Side-chain replacements in a nanobody against a DUF4440 protein

The target, a DUF4440 domain-containing protein from Actinomycetota: MALIDDLLELERGFWASAGTTSYYETHMSDNGLCVFSFGHLDKEGTKAGVESAGPWTHFDFNDIQVHVLDDHAATISYRADADRDGKPYRAMVTSVYSRATGKWQLVVHQQTELAET

The starting nanobody (VHH): QVQLQESGGGLVQTGGSLRLSCKASGRDFKYYAAAWSRQAPGKQREFVASIGPGGIKIYYSGSVKGRFTVSRDNAKETVYLQMNDLKPEDSAVYYCAATAAFLFGRDNDDYQYWGRGTQVTVSS

The predicted pose of the binder on its target:
């Protein structure tokens, strides 16, 4: 299976798992970091945030790019187009993955919200 | 769950200042966005200000911008609202609110936890 397909499956899993924490327990590194316009969240803060915010009604990924850093590290970038309870959300996303432990885990995730102009 | 308790309300003359505090308990408050809203008799609850978990991103309503300052001290699990140049139309019950970081914003409907409120009365 191509690397892009593996990383996309992981990213779709994170977005599909909003409202619960079990996917984050398994697939986010213990030293992982999520970055948003409001600040940084570590793994525990990210789990609390997704549990409280609840699920996405719809999401889709566009303009997907993967960059291989080495045998154990890669990045995936895309535009997310999503909706939660009738409220649209669009962001440019970059995620950094490592498989140093033997499986791909999310190490850094950054969303740059696309604001109205 | 997060529990919120406001304090610092009272009676103050027009042009005066008050500082409200909101003490949080329960879950780690540093992971929550916080907000202040107010409600005068016969009116809908009005957004006043909000502050992100790290204290970096802040919103104000147009009616209070330049007069009110929201801040937070995560070590004390406390959010503050400094209210300067108070006017009679600022009289209301002021409520503290908190929500998940991802729901941070200016929409009262996105805030999941609410305090009981503290009365602010600005006399002429």
């Amino acid at each position: 299976m191509a690397l892009i397909d593996d990383l996309l499956e992981l990213e779709r899993g994170f977005w599909a798992s909003a409202g619960t924490t079990s996917y984050y327990e398994t697939h986010m590194s213990d030293n992982g970091l999520c970055v948003f316009s409001f600040g940084h969240l570590d793994k525990e803060g990210t789990k609390a945030g997704v549990e409280s915010a609840g699920p996405w009604t719809h999401f889709d990924f566009n303009d997907i790019q993967v960059h291989v850093l080495d045998d154990h590290a890669a990045t995936i970038s895309y535009r997310a187009d999503a909706d939660r309870d009738g409220k649209p959300y669009r962001a440019m996303v970059t995620s950094v993955y490592s498989r140093a432990t033997g499986k791909w885990q999310l190490v850094v995730h950054q969303q740059t919200e696309l604001a109205e102009t | 769950q997060v529990q919120l308790q406001e304090s610092g309300g009272g009676l103050v003359q027009t042009g005066g200042s008050l500082r409200l505090s909101c003490k949080a308990s329960g879950r780690d408050f540093k992971y929550y966005a916080a907000a202040w809203s107010r409600q005068a008799p016969g009116k809908q609850r009005e957004f006043v200000a909000s502050i992100g978990p790290g204290g970096i991103k802040i919103y104000y309503s147009g009616s209070v911008k330049g007069r009110f300052t929201v801040s937070r001290d995560n070590a004390k699990e406390t959010v503050y609202l400094q209210m300067n140049d108070l006017k009679p139309e600022d009289s209301a019950v002021y409520y503290c609110a908190a929500t998940a970081a991802f729901l941070f914003g200016r929409d009262n409907d996105d805030y999941q936890y609410w305090g009981r409120g503290t009365q602010v009365t600005v006399s002429s």

The site comprises a target loop carrying F36, S37, F38, L41 and D42, a helical stretch from E44 to A53, and the strand residues R84, K87 and E113. The nanobody's CDR1 meets the acidic start of the helix, CDR2 rests against target F38, and CDR3 runs between loop and helix and reaches K87. Numbering is sequential along each chain, without an antibody scheme. All structures and outcomes here are model predictions, and none comes from an experiment.

Each mutant is built on the best design so far, which I call the parent. Replacements are always in the nanobody.

With the starting parent as the baseline, Y31→W + D107→R lowers predicted affinity. In the parent, CDR1's Y31 hydrogen-bonds to target D42 and lies against E44 and G45, while CDR3's D107 forms a salt bridge with target K87. The mutant has no reliably placed complex. Tryptophan lacks the hydroxyl, and arginine brings a positive charge toward a lysine, so either could be responsible.

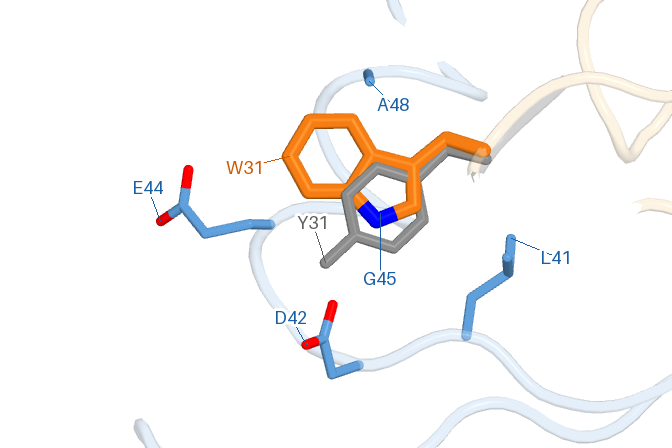
Y31→W near target D42, E44 and G45, with the old side chain gray, the new one orange and target residues blue. These views use one predicted model apiece and draw its polar contacts as dashes; the text follows the consensus of the predictions, so the two can differ.

Here Y32→F + A101→P keeps predicted binding about steady, so the parent stays. CDR1 position 32 only grazes target S52 with either ring. In CDR3, proline keeps alanine's contact with target F38 and adds L41 and G49, but the wider contact brings no net gain in this pair.

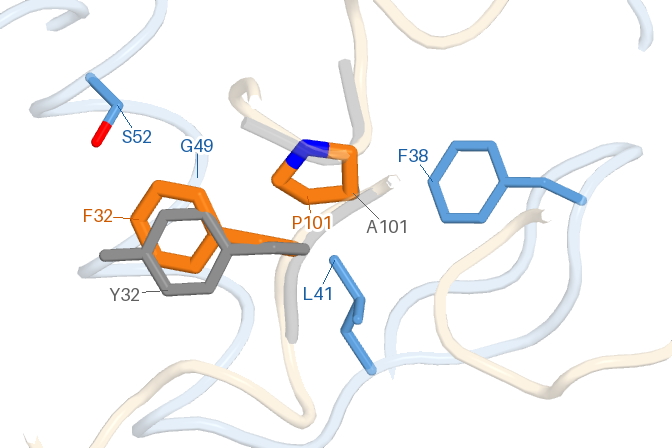
A101→P + Y32→F with target F38, L41, G49 and S52.

For the binder carrying Y31→T + L103→Y, modelled association is disfavored relative to the parent. Its position on the target becomes uncertain. Threonine is probably too short to reach target D42 as tyrosine does, and a ring may fit poorly where CDR3's L103 meets target A53. The two effects can't be separated.

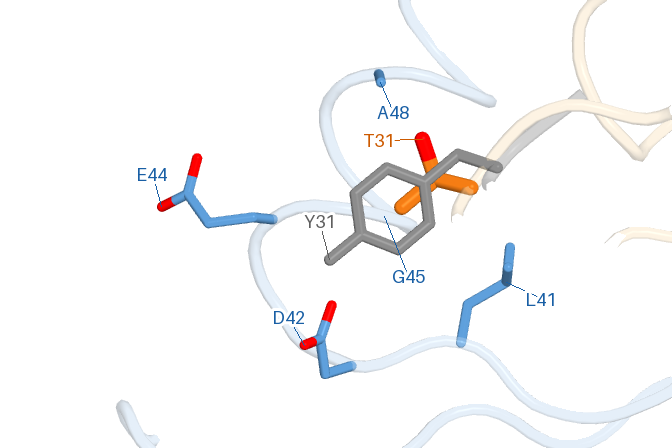
Y31→T beside target D42, E44 and G45.

Against the parent, P53→W + A101→Y lowers predicted affinity sharply. The nanobody's P53, in CDR2, and its A101 both sit against target F38. No dependable pose emerges with large aromatics in both places, which suggests crowding around that ring.

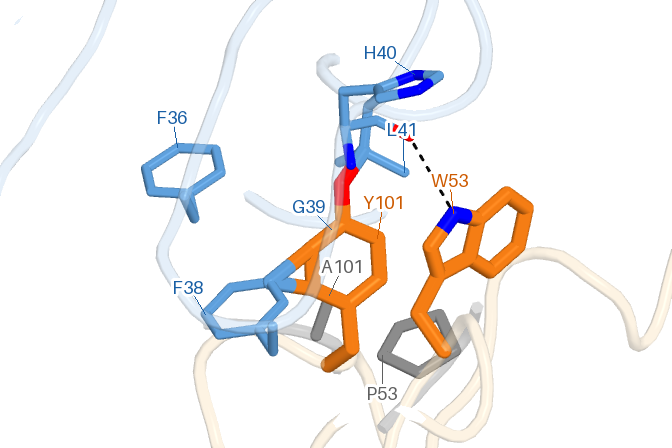
A101→Y + P53→W by target F36, F38 and L41.

Here A101→I + F102→M greatly lowers computed binding. F102 has the parent's broadest hydrophobic contact, touching target F36, F38 and L41 in the loop and G49, V50 and A53 in the helix. The mutant has no convincing pose. Flexible methionine may fill that space less well than a flat ring, or branched isoleucine may crowd F38.

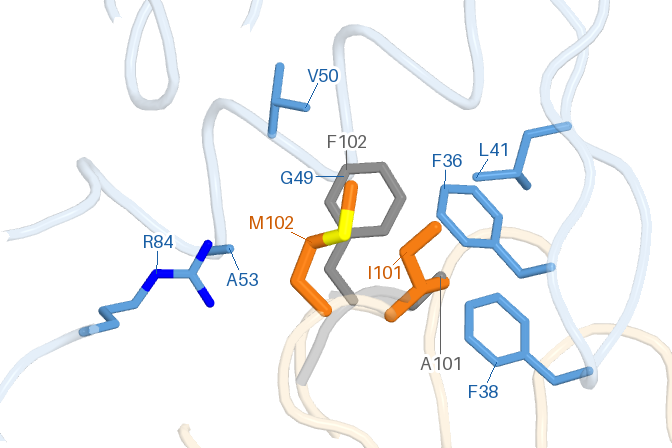
F102→M + A101→I among target F36, F38, L41, G49 and V50.

With Y31→H + F102→L, predicted association is less favorable than the parent's. Both side chains shrink, and the complex is no longer well defined. Histidine may fall short of target D42, and leucine offers less surface between the target's loop and helix.

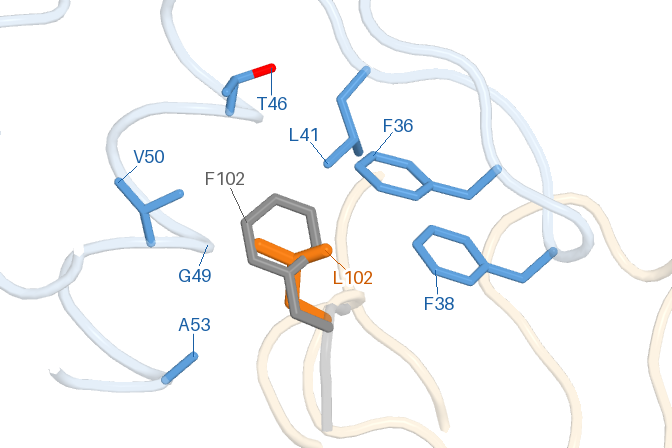
F102→L with target F36, F38, L41, G49 and V50.

Taking the parent as the baseline, L103→E lowers predicted affinity. Leucine covers target A53, whereas the glutamate mutant can't be placed with confidence. A plausible reason is the cost of stripping water from a carboxylate beside a methyl group, which the target's nearby R84 apparently doesn't repay.

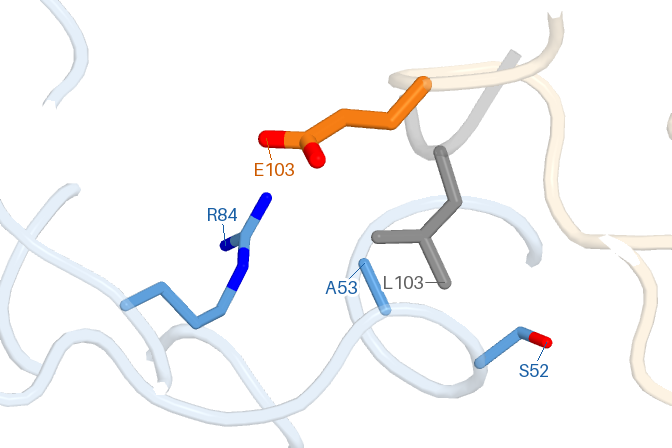
L103→E near target S52, A53 and R84.

Here D28→L + Y32→F raises predicted binding by a large margin, and this mutant becomes the parent. CDR1's D28 has no consistent target contact, but leucine lies against target E44. That glutamate also gains a salt bridge from the nanobody's R27, originally paired with target E51, and a hydrogen bond from Y31. F32 still just brushes target S52. Removing a negative charge near E44 is the likelier explanation, although neither replacement is tried alone.

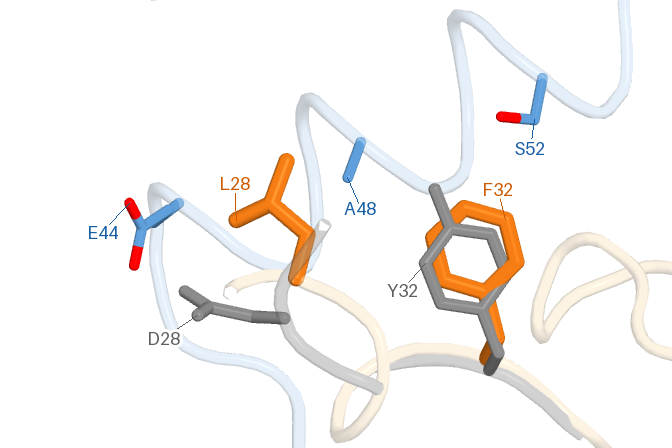
D28→L + Y32→F with target E44, A48 and S52.

For the binder carrying L103→T, modelled association is on par with the new parent, which is kept. Threonine still touches target A53. Hydrogen bonds appear from the nanobody's K57 to target S37 and from its Q112 to target S52, without a net benefit. Position 103 seems to tolerate a smaller, uncharged residue.

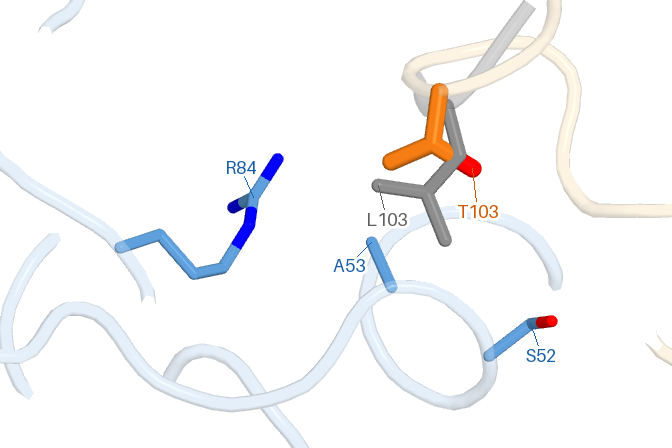
L103→T near target S52, A53 and R84.

Relative to the parent, Y31→K + F102→L causes a large drop in predicted affinity. Y31 now hydrogen-bonds to both target D42 and E44, so this pair disturbs that network along with the hydrophobic contacts of F102. No trustworthy pose remains, and either loss could explain it.

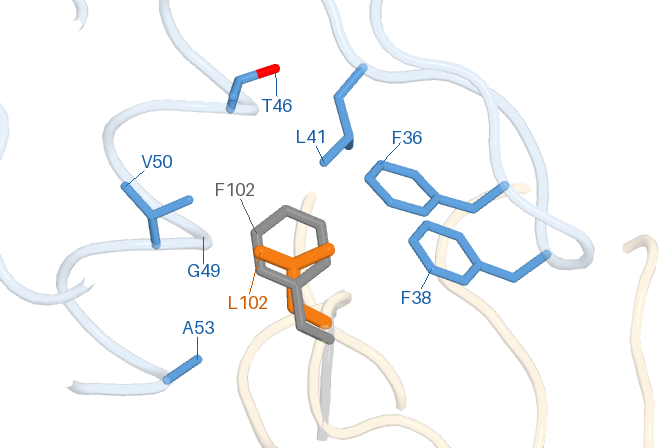
F102→L among target F36, F38, L41, G49 and V50.

Here P53→L lowers computed binding steeply. Leucine keeps the contact with target F38, adds a backbone-to-backbone hydrogen bond to it, and reaches L41, as does the nanobody's A101. Elsewhere, R27 loses its salt bridge to target E44, and A100 comes off target A53. My inference is that compact, rigid proline helps seat the whole nanobody, and that local gains don't pay for disturbing it.

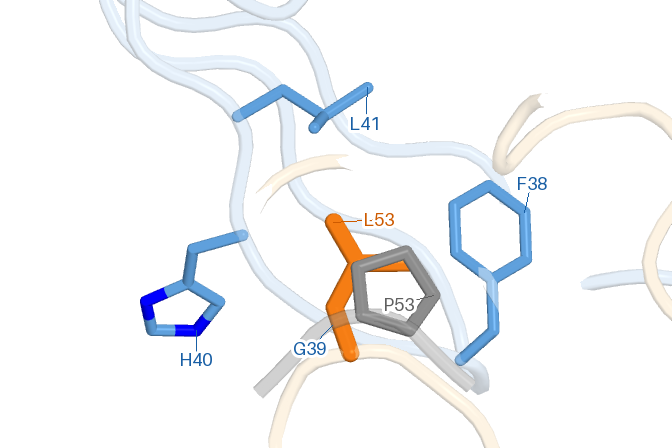
P53→L beside target F38, H40 and L41.

For the binder carrying L28→Y + F32→S, predicted association is strongly disfavored. Tyrosine meets target A48 instead of E44, and serine gives up the light touch on S52. The R27 salt bridge and Y31 hydrogen bond to target E44 both disappear. The loss mirrors the earlier gain at these positions, again pointing to how CDR1 sits around E44.

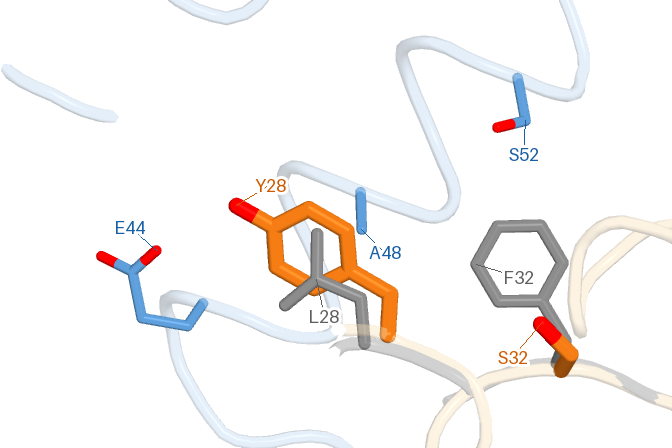
L28→Y + F32→S with target E44, A48 and S52.

With the parent as the baseline, Y31→R lowers predicted affinity substantially. Tyrosine's bonds to target D42 and E44 and its contact with G45 give way to an unresolved pose. This single replacement shows that complementary charge isn't enough in the model. The ring probably matters because it lies flat over the glycine while holding its hydroxyl in place.

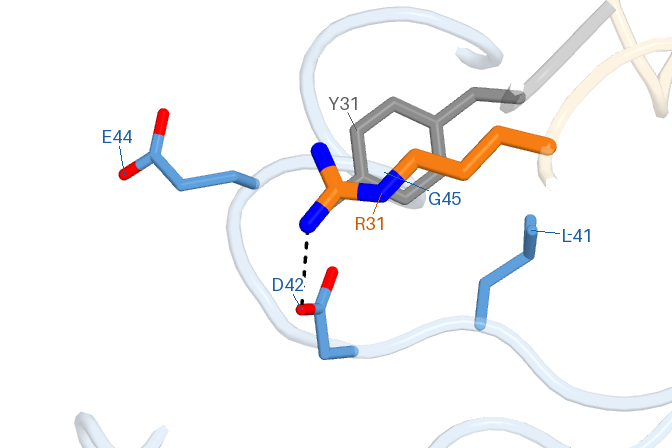
Y31→R near target D42, E44 and G45.

Here R27→I + Y31→E lowers modelled binding heavily. The mutant has no reliable placement. Isoleucine can't form the salt bridge to target E44, and glutamate brings a negative charge toward D42 and E44, so both changes plausibly contribute.

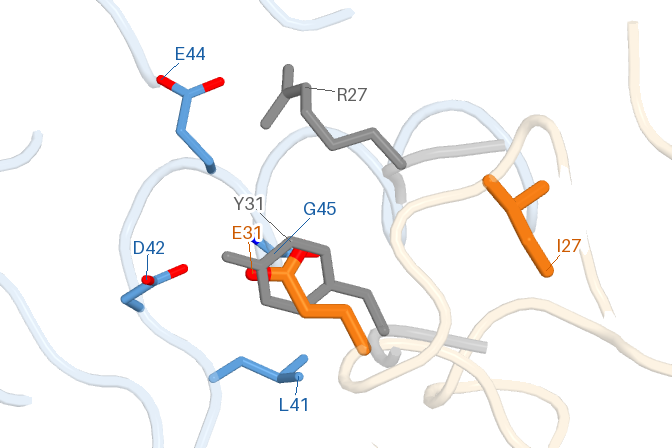
Y31→E + R27→I by target D42, E44 and G45.

For the binder carrying A101→P + F104→L, predicted association is favored over the parent, and both replacements carry forward. Proline touches target G49 as well as F38, while CDR3's L104 only skims F38, where phenylalanine made fuller contact. The nanobody's K57 gains contact and a hydrogen bond with target S37, Q112 gains a hydrogen bond to target S52, and F102 loses target A53. Proline may stiffen CDR3 usefully, but it gave no gain in its earlier pairing, so the credit stays with the pair.

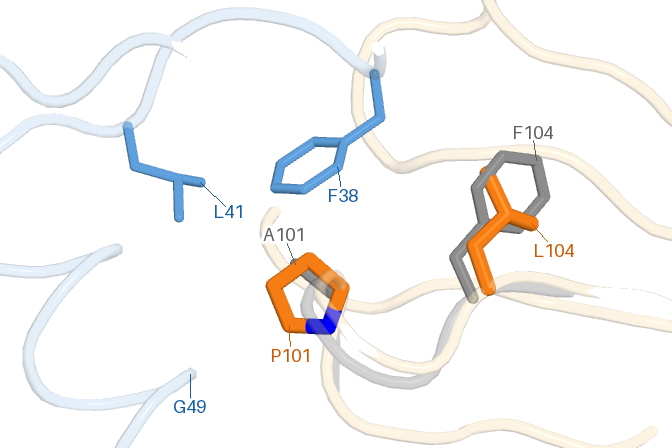
A101→P + F104→L with target F38, L41 and G49.

Against this parent, P53→L + L103→M reduces predicted affinity by a wide margin. Leucine still contacts target F38 and the nanobody's P101 picks up L41, but methionine only grazes target A53 and R84. These small shifts don't explain the size of the drop, though it agrees with the result for P53→L alone.

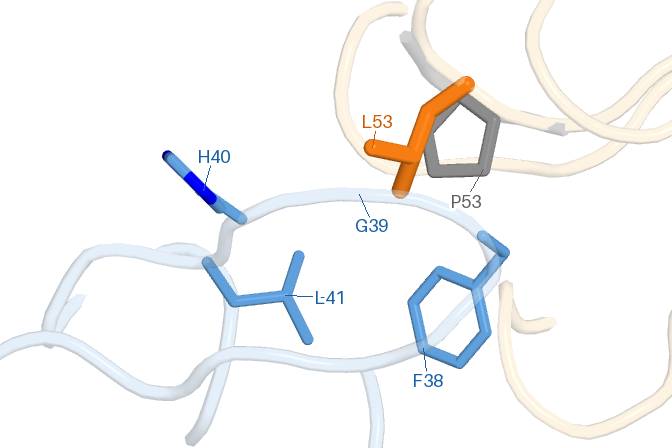
P53→L near target F38, H40 and L41.

Here P53→V + D110→Y lowers computed binding severely. Valine touches target F38 and L41, the nanobody's G54 forms a backbone hydrogen bond with F38, and P101 reaches L41. In CDR3, tyrosine merely leans on target K87, where aspartate made a salt bridge. Y31 also loses its bond to target E44, and F32 leaves S52. The missing proline and the missing charge are both plausible causes.

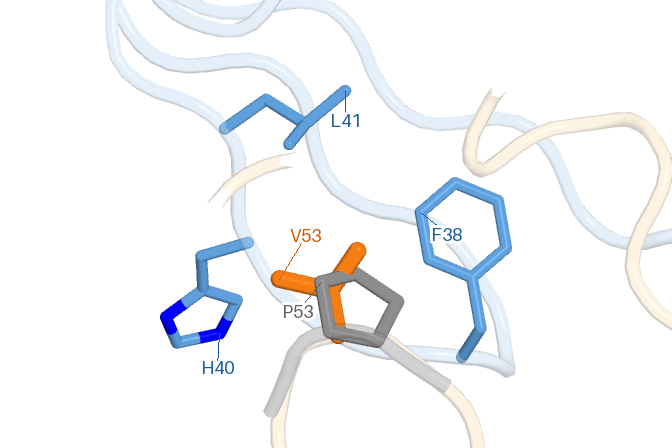
P53→V beside target F38, H40 and L41.

For the binder carrying A100→S, modelled association is favored over the parent, so the replacement is kept. Serine preserves alanine's contacts with target S52 and A53 and adds a hydrogen bond to the backbone of G49. The nanobody's K57 gains a salt bridge with target E113, and F102 regains A53, while F32 slips off S52. The hydroxyl seems to secure CDR3 to the helix with very little added bulk.

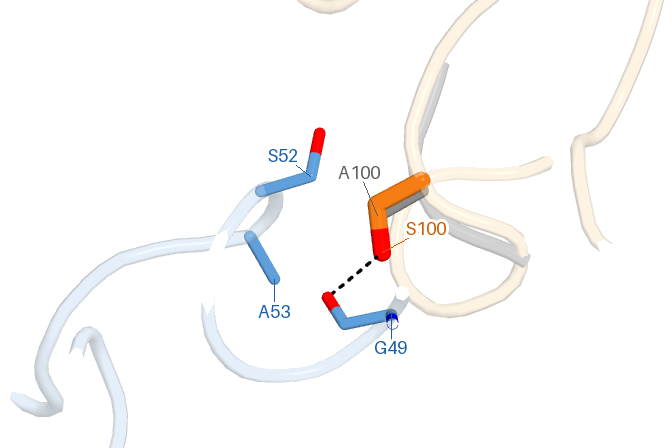
A100→S with target G49, S52 and A53.

That mutant is the best design overall. It carries D28→L + Y32→F + A100→S + A101→P + F104→L, has a confidently modelled interface, and is predicted to bind far better than the starting nanobody.

Its sequence: QVQLQESGGGLVQTGGSLRLSCKASGRLFKYFAAAWSRQAPGKQREFVASIGPGGIKIYYSGSVKGRFTVSRDNAKETVYLQMNDLKPEDSAVYYCAATSPFLLGRDNDDYQYWGRGTQVTVSS

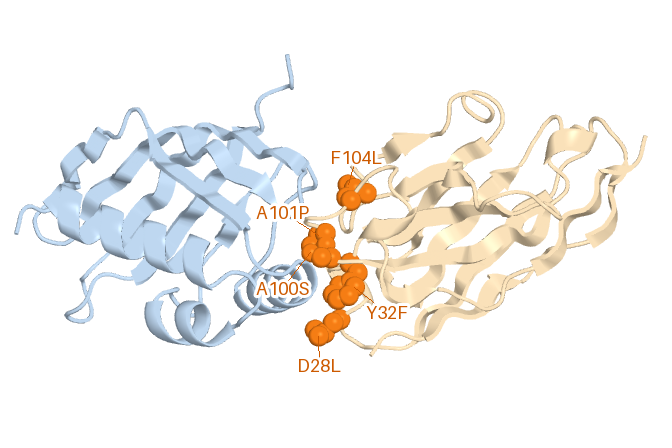
The whole final complex, with the target pale blue, the nanobody pale orange and the side chains that differ from the start as orange spheres.

At the target's acidic D42 and E44, the predictions favor tyrosine at nanobody position 31, with arginine at 27 and leucine at 28 beside it. Between the target's loop and helix they favor keeping F102, although it is only ever replaced alongside another residue. Around target F38 and the helix they favor compact side chains: proline at 53, serine at 100 for its bond to the target backbone, and proline at 101 paired with leucine at 104. Position 103 accepts leucine or threonine. At the edges, the best model pairs nanobody D107 and D110 with target K87, K57 with target S37 and E113, and Q112 with target S52.

The predictions argue against bulky replacements around target F38, glutamate at nanobody position 103, and trading Y31 for a charged residue. Extra local contacts are also a poor guide here, especially when they come at the expense of CDR1's hold on target E44.